Side-chain swaps in a minibinder against a DUF924 protein

A target isoleucine ringed by the binder's phenylalanines and a proline was the most distinctive residue of this site, with a glutamate-rich stretch of helix beside it. The target was a DUF924 domain-containing protein from Alphaproteobacteria, possibly a single domain of it. All structures and binding changes here were computed, and none was confirmed by measurement.

Target sequence: MNITDNLLKFWFETSDLKEVVKKREIWFKSEHAFDAAIRDQFLTACEAAMAGRLEKLKDDTAGCLALTLLLDQCPRNLFRHTAQAYAADARARDVARHALAQGYDTNVSPWHRVFFYLPFEHSEDLSDQDLSVELFTRLGIISSLEAAEGHREVIARFGRFPYRNGALGRTNTPDEVEFLKNSPPWGKPRAEIDFIQDQKDRSRETKGRVA

Starting binder: VDDDDDDDFDARMRRRLRRFARRERKNWFRFYGYAGDDADEFFERFVERVLDRVRRGQLLPDFED

Modelled complex:
């Protein structure tokens, strides 16, 4: 079983790109078990992709999607809070542009398509952000479009993602310091953010049940 | 009659958008850097953009129901 099939089966719970896959909340959570599973199974492949050794995967839809995941997603799971989490982002965008040029994104279900488009949402270039919003508008998944619009507003305002400044050794501007103070705690682990939301949800739920 | 149909469509779309945005507001801490009143302002801009795109035929919304 090859790396493409293994990664697609792990990520989407099937390697069959003809299937309509469902949203998995785990993709958007910061959970140690999921990160550990990626490390145990895909660290070597991710390092090979980042080193430019897996370029042949671009030659079909499945390989190209797997390569996009190895360059855009896996580094974020493997190298959290470091510059290496973002080091392959430009390569991921090049692979995603290739996928668009070949029409590979039109060959897969909506939640597969999201991962072809996320490299543009992760870009600090405003023109890539414009493309991201256009792609997610065409896709139509409202939660994904909301995320794309939110990312674009940050880039339009600051020219970069302020929450990356620590990992990238960039000094915050005064406007970014104020933004980070008044926002949810950017840079906190996802599990801590989810815990804060769960406490709020439990408070509302308990209040409703007391009546 | 045509105004009533448009108003009913807009009202229904806004309610669906607000339902999904309440779910996404719980997640705002993860991705967007907005909190409190700023998140509400972002959401209202987003709602208007979605409605405009739908009316222009540029967006066929999937609310993930």
């Amino acid at each position: 079983m090859n790396i493409t099939d293994n990664l697609l089966k792990f990520w989407f719970e099937t390697s069959d790109l003809k299937e309509v896959v469902k949203k998995r909340e785990i993709w958007f959570k910061s959970e140690h078990a999921f990160d550990a599973a990626i490390r145990d199974q895909f660290l070597t492949a991710c390092e090979a992709a980042m080193a430019g050794r897996l370029e042949k995967l671009k030659d079909d839809t499945a390989g190209c999607l797997a390569l996009t995941l190895l360059l855009d997603q896996c580094p974020r799971n493997l190298f959290r809070h470091t510059a290496q989490a973002y080091a392959a982002d430009a390569r991921a965008r090049d692979v995603a542009r290739h996928a668009l040029a070949q029409g590979y994104d039109t060959n897969v279900s909506p939640w597969h398509r999201v991962f072809f488009y996320l490299p543009f949402e992760h870009s600090e270039d405003l023109s890539d952000q414009d493309l991201s919003v256009e792609l997610f508008t065409r896709l139509g998944i409202i939660s994904s479009l909301e995320a794309a619009e939110g990312h674009r507003e940050v880039i339009a305002r600051f020219g970069r993602f302020p929450y990356r400044n620590g990992a990238l050794g960039r000094t915050n501007t005064p406007d970014e310091v104020e933004f980070l103070k008044n926002s949810p705690p950017w840079g906190k682990p996802r599990a801590e953010i989810d815990f804060i939301q769960d406490q709020k949800d439990r408070s509302r739920e308990t209040k409703g049940r007391v009546a | 009659v045509d105004d009533d149909d448009d108003d009913d469509f807009d009202a229904r779309m806004r309610r669906r958008l607000r339902r999904f945005a309440r779910r996404e507001r719980k997640n705002w801490f993860r991705f967007y850097g907005y909190a409190g009143d700023d998140a509400d302002e972002f959401f209202e801009r987003f709602v208007e953009r979605v409605l405009d795109r739908v009316r222009r035929g540029q967006l066929l919304p999937d609310f993930e129901d």

The 65-residue binder had a first helix, a central loop, a second helix and a tail. Swaps were always in the binder, and each candidate was compared with the baseline, the best design up to that point.

With proline in place of Gly33 and arginine in place of Ala35, both in the central loop, predicted binding improved. The glycine's backbone had hydrogen-bonded to target Ser183, whereas the proline lay against Gly150, Val154 and Phe179, a nonpolar surface suited to its ring. The alanine had touched target Pro184; the arginine reached Asn182 and Ser183, bonding to the latter's backbone. Either swap could have helped, and both entered the baseline.

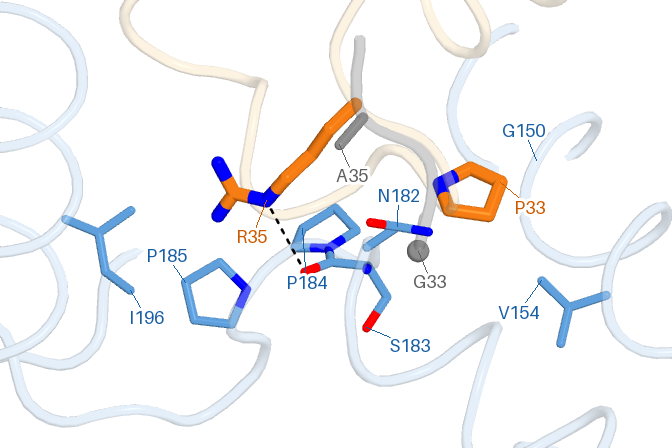
Proline at 33 and arginine at 35 near target Gly150, Val154, Asn182 and Ser183, with old side chains gray, new ones orange and target residues blue. The close-ups each come from a single predicted structure, whose polar contacts are dashed; only those that persist from model to model count as bonds in the text.

The candidate with proline in place of Asp37 and valine in place of Asp62 was predicted to bind more loosely than the baseline. Position 37, in the second helix, had no steady contact either way. In the tail, valine kept the backbone hydrogen bonds to target Gly140 and Ile142, but the binder shifted and its Glu64 lost contact with target Ile141 and the Ser143 backbone.

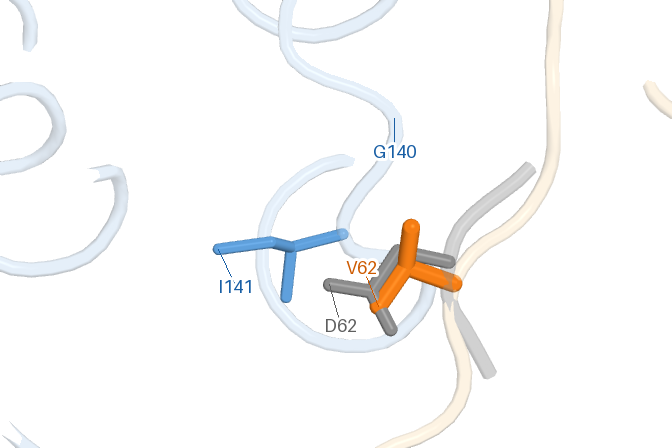
Valine at 62 beside target Gly140 and Ile141.

The predicted effect of isoleucine in place of Leu59 and leucine in place of Glu64 was a large reduction in binding. No reliable complex emerged. The tail's leucine had rested on target Thr137, Gly140 and Leu145, and its glutamate had paired with Lys23 and hydrogen-bonded to Ser143, which a leucine side chain cannot do.

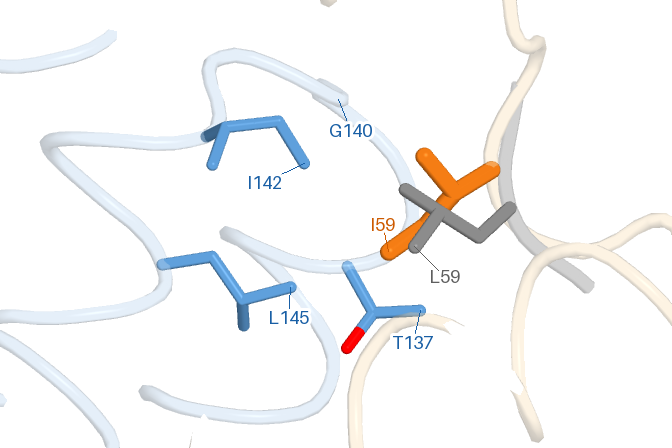
Isoleucine at 59, overlaid on the baseline pose, near target Thr137, Gly140 and Leu145.

For asparagine in place of Arg53 and leucine in place of Pro61, the computed verdict was much worse binding. The binder could not be placed with confidence. The second-helix arginine had formed a salt bridge with target Glu149, and the tail proline had leaned on Ile142. Lost charge or a looser tail may have been responsible.

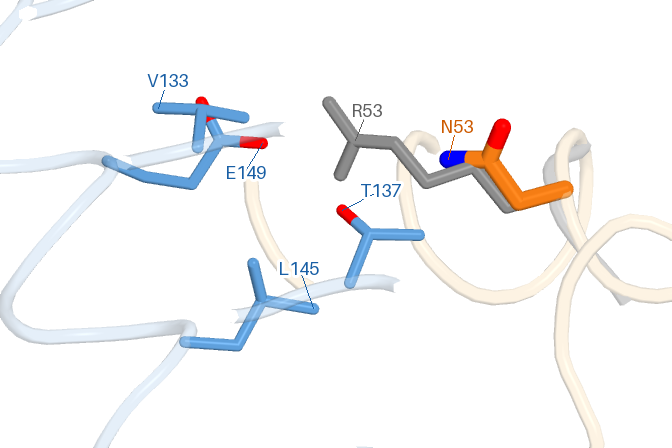
Asparagine at 53, overlaid on the baseline pose, near target Thr137 and Glu149.

Glutamate in place of Tyr34, tyrosine in place of Phe46 and serine in place of Leu60 amounted to a large predicted setback. The pose became uncertain. The loop tyrosine had hydrogen-bonded to target Glu153, which would tend to repel a glutamate. The second-helix phenylalanine had covered target Ile142 and Leu145, where a hydroxyl might fit poorly; the tail leucine had only grazed Gly140.

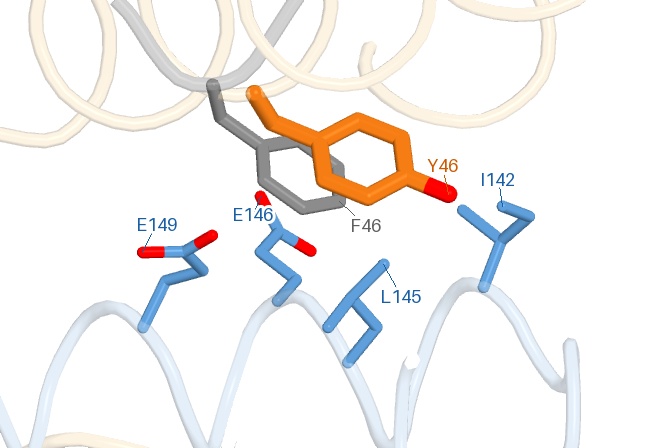
Tyrosine at 46, overlaid on the baseline pose, near target Ile142, Leu145 and Glu149.

With tyrosine in place of Arg30, leucine in place of Phe42 and glutamate in place of Arg49, modelled binding deteriorated sharply. No trustworthy pose was found. The loop arginine had lacked a steady partner, but the phenylalanine had lain along the target's acidic helix and binder Arg49 had bridged Glu149 and Glu153. Reversing that charge was a plausible cause.

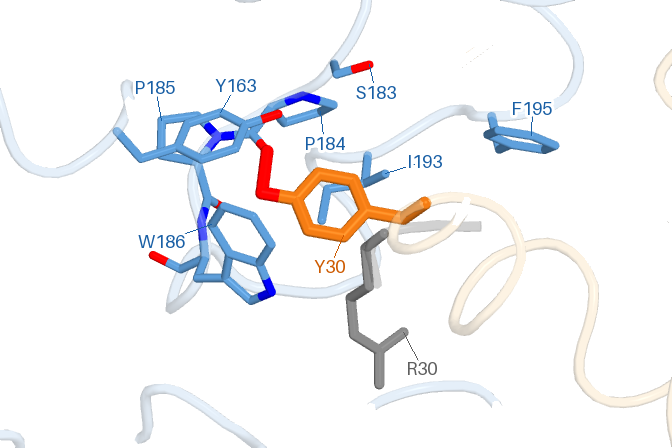
Tyrosine at 30 near target Pro184, Pro185 and Trp186.

The candidate with histidine in place of Phe29 and methionine in place of Phe63 was expected to bind far more loosely. Its placement was unreliable. The tail phenylalanine had touched target Ile142, while the loop one had no steady partner, so the contacts explained little of so large a drop.

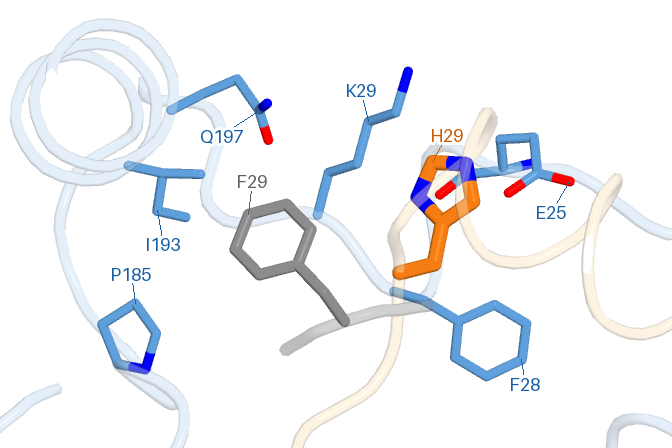
Histidine at 29, overlaid on the baseline pose, near target Phe28 and Lys29.

The modelled effect of alanine in place of Glu24 and aspartate in place of Phe31 was a steep reduction in binding. The complex was poorly defined. The first-helix glutamate had sat near the like charge of target Glu25, and the loop phenylalanine had merely brushed Pro184. Neither contact accounted for the result.

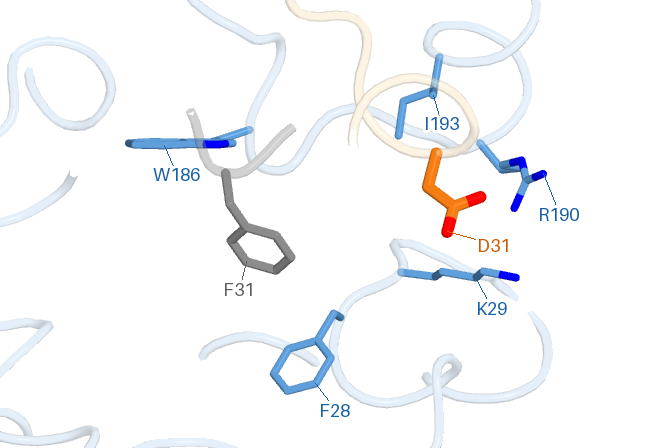
Aspartate at 31, overlaid on the baseline pose, near target Phe28 and Trp186.

For methionine in place of Arg30 and tyrosine in place of Arg45, the predicted verdict was worse binding. Methionine gained contact with target Trp186, but the second-helix tyrosine only skimmed Glu149, and target Glu153 lost its salt bridges to binder positions 45 and 49. The new packing apparently did not repay those losses.

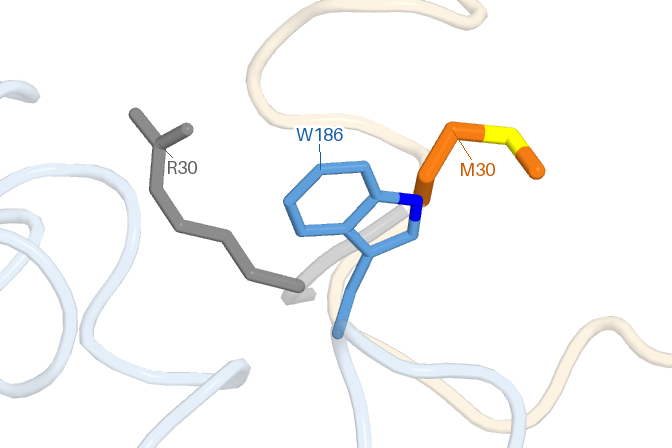
Methionine at 30 beside target Trp186, with the old binder overlaid on the new pose.

Arginine in place of Tyr34, tyrosine in place of Phe42 and leucine in place of Arg49 added up to a predicted setback. The binder moved, and the new tyrosine hydrogen-bonded to the backbone of target Gly150. The new arginine hardly reached Glu153 despite its complementary charge, and leucine gave up the salt bridges to Glu149 and Glu153.

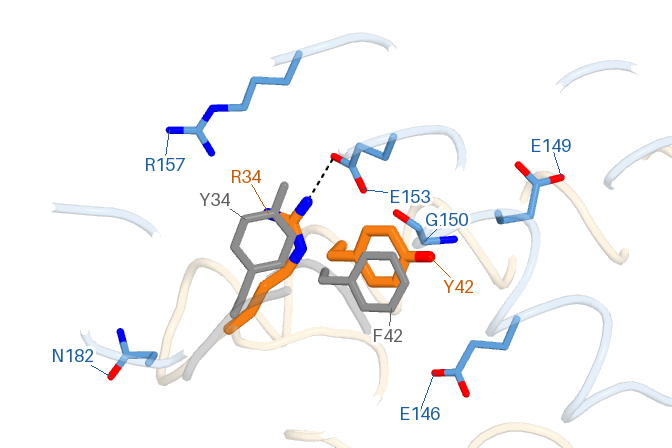
Tyrosine at 42 and arginine at 34 near target Gly150 and Glu153.

With tryptophan in place of Tyr32, isoleucine in place of Val50 and methionine in place of Arg53, computed binding deteriorated greatly. No dependable pose remained. The loop tyrosine had rested on target Pro184 in the baseline, and the second-helix valine had grazed Leu145. Added bulk or the missing charge opposite target Glu149 could have been at fault.

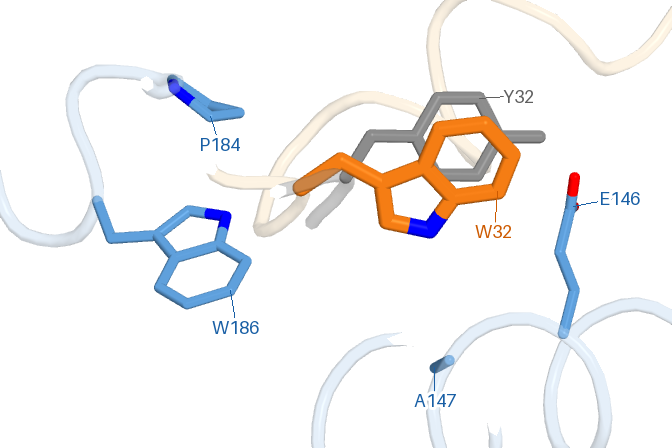
Tryptophan at 32, overlaid on the baseline pose, near target Ala147 and Pro184.

The candidate with isoleucine in place of Arg25, tyrosine in place of Phe31 and glutamate in place of Arg53 was predicted to bind much more loosely. In a shifted pose, the first-helix isoleucine met target Glu146 and the tyrosine skimmed Ser183 to Pro185. The glutamate still touched target Thr137 but could not pair with Glu149, and binder Tyr34 lost its bond to Glu153.

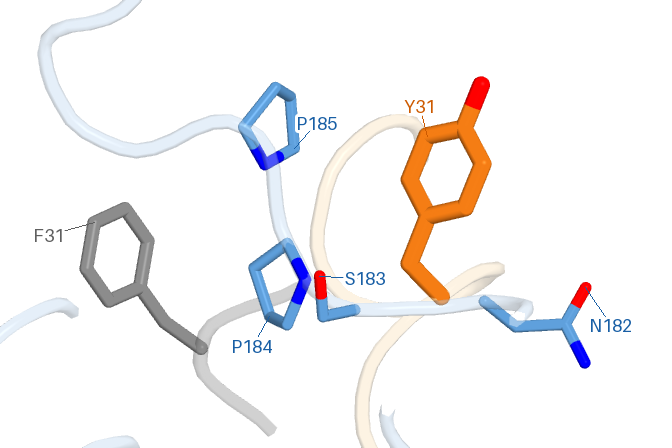
Tyrosine at 31 near target Ser183 to Pro185, with the old binder overlaid on the new pose.

The computed effect of histidine in place of Phe43 and valine in place of Pro61 was a large reduction in binding. The second-helix histidine hydrogen-bonded to target Glu146, which the phenylalanine had scarcely touched. Valine kept the contact with Ile142, but binder Leu59 left Gly140 and binder Phe63 left Ile142, suggesting that the proline had helped shape the tail.

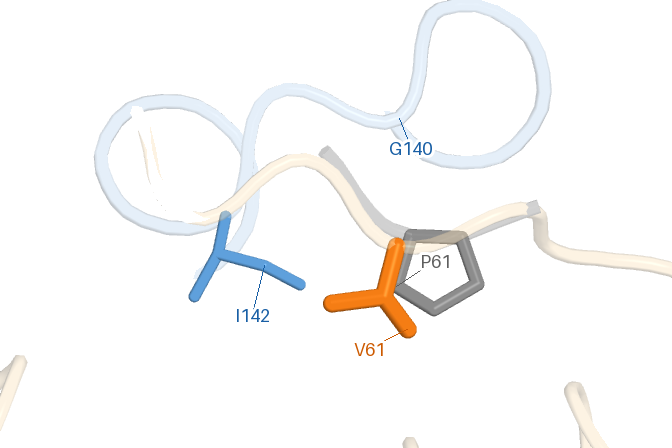
Valine at 61 beside target Gly140 and Ile142.

For arginine in place of Ala11, proline in place of Trp28 and aspartate in place of Glu64, the predicted verdict was roughly steady binding. Position 11, in the first helix, stayed clear of the target, and the loop proline brushed target Pro185. Aspartate lost the contacts with Lys23, Ile141 and Ser143 and only grazed Trp111, though new packing elsewhere may have compensated. The baseline was kept.

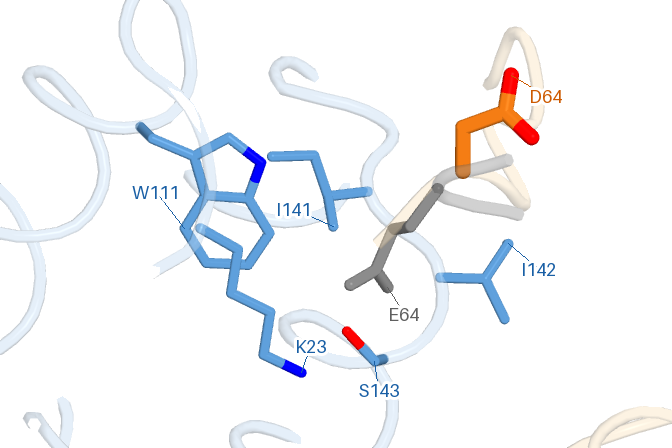
Aspartate at 64 near target Lys23, Trp111 and Ser143.

Proline in place of Arg30, leucine in place of Arg53 and leucine in place of Gln58 made for a predicted setback. Proline gained packing and a backbone hydrogen bond with target Trp186, while position 58 in the tail still just brushed Thr137. The salt bridges from binder 53 to Glu149 and from binder 49 to Glu153 disappeared, perhaps outweighing the gain.

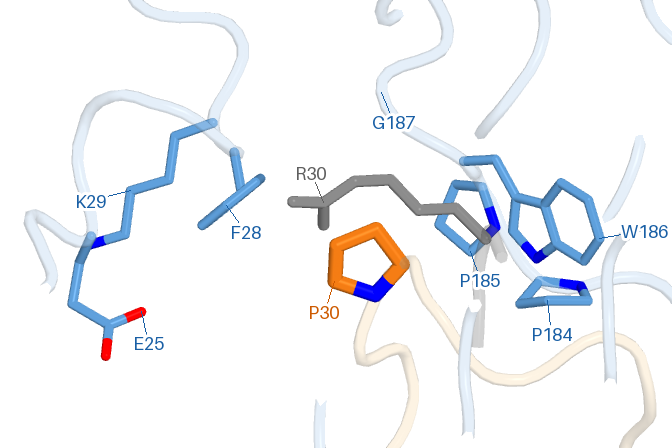
Proline at 30 near target Pro185 and Trp186.

With methionine in place of Phe29 and tyrosine in place of Glu64, predicted binding deteriorated severely. The binder found no convincing position. The phenylalanine had lacked steady contacts, whereas tyrosine put a bulky, neutral ring where an acid had faced target Lys23 and Ser143. Either swap could have been responsible.

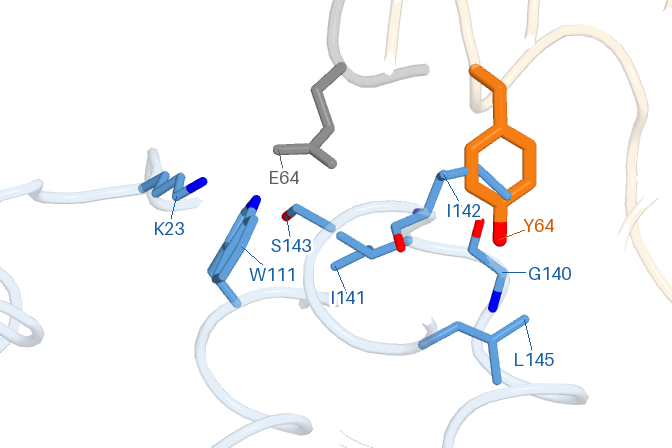
Tyrosine at 64, overlaid on the baseline pose, near target Lys23 and Ser143.

The candidate with arginine in place of Phe31, serine in place of Tyr32 and aspartate in place of Glu64 was predicted to bind more tightly. The pose shifted, and both loop positions left target Pro184. Arginine lay against target Phe28 and Ala147, hydrogen-bonded to Ser144 and formed a salt bridge with Glu121, using both its long stem and its charged tip. Serine hydrogen-bonded to Glu146, and aspartate held Lys23 and Ser143 while packing against Trp111 and Ile141. No swap was isolated, and all three entered the baseline.

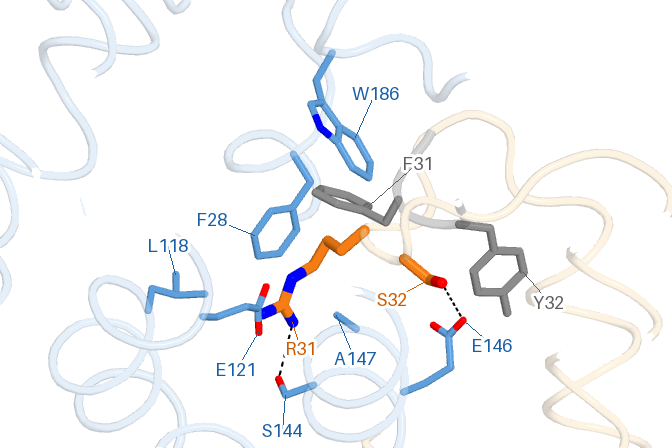
Arginine at 31 and serine at 32 near target Phe28, Glu121, Ser144 and Glu146.

The predicted effect of methionine in place of Pro33 and histidine in place of Arg49 was a large reduction in binding. Proline had by then nestled among target Gly150, His151, Val154, Tyr163 and Trp186; methionine kept only Gly150. Histidine offered a hydrogen bond to Glu149 instead of the salt bridges. The pose changed, and binder Arg31 lost Phe28 and Glu121.

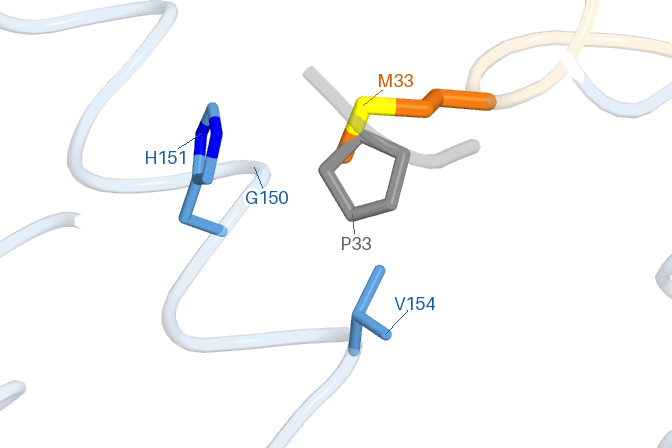
Methionine at 33 near target Gly150, His151 and Val154, with the old binder overlaid on the new pose.

The best design carried Arg31, Ser32, Pro33, Arg35 and Asp64. Its modelled interface was confident, and it was predicted to bind far better than the start.

Final binder: VDDDDDDDFDARMRRRLRRFARRERKNWFRRSPYRGDDADEFFERFVERVLDRVRRGQLLPDFDD

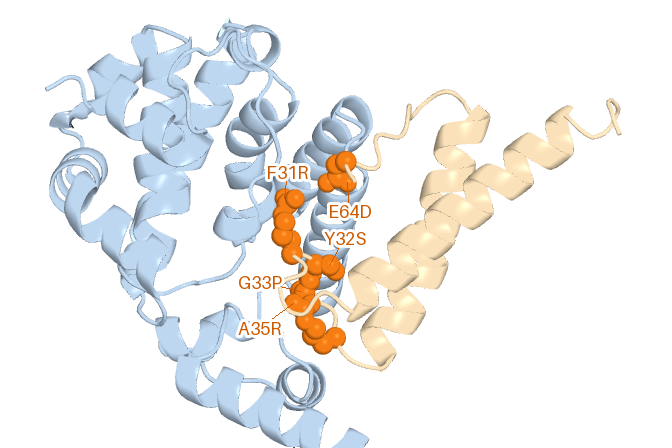
The final complex, with the target pale blue, the binder pale orange and side chains differing from the start as orange spheres.

Because swaps came in groups, the lessons for single positions remained inferences. The predictions favored arginines at binder 45, 49 and 53, facing target Glu149 and Glu153, with Phe42 and Tyr34 along the same target helix. In the loop, they favored arginine at 31 reaching target Glu121, a small hydrogen-bond donor at 32 for Glu146, and compact proline at 33 against Val154 and Trp186, with Arg35 beside target Asn182.

Around target Ile142, they favored nonpolar Phe46, Leu59, Pro61 and Phe63, backbone hydrogen bonds from position 62, and an acid at 64 near target Lys23. They disfavored neutral or acidic replacements for the second-helix arginines, bulky uncharged residues at 64, and the loss of either proline, at 33 or 61.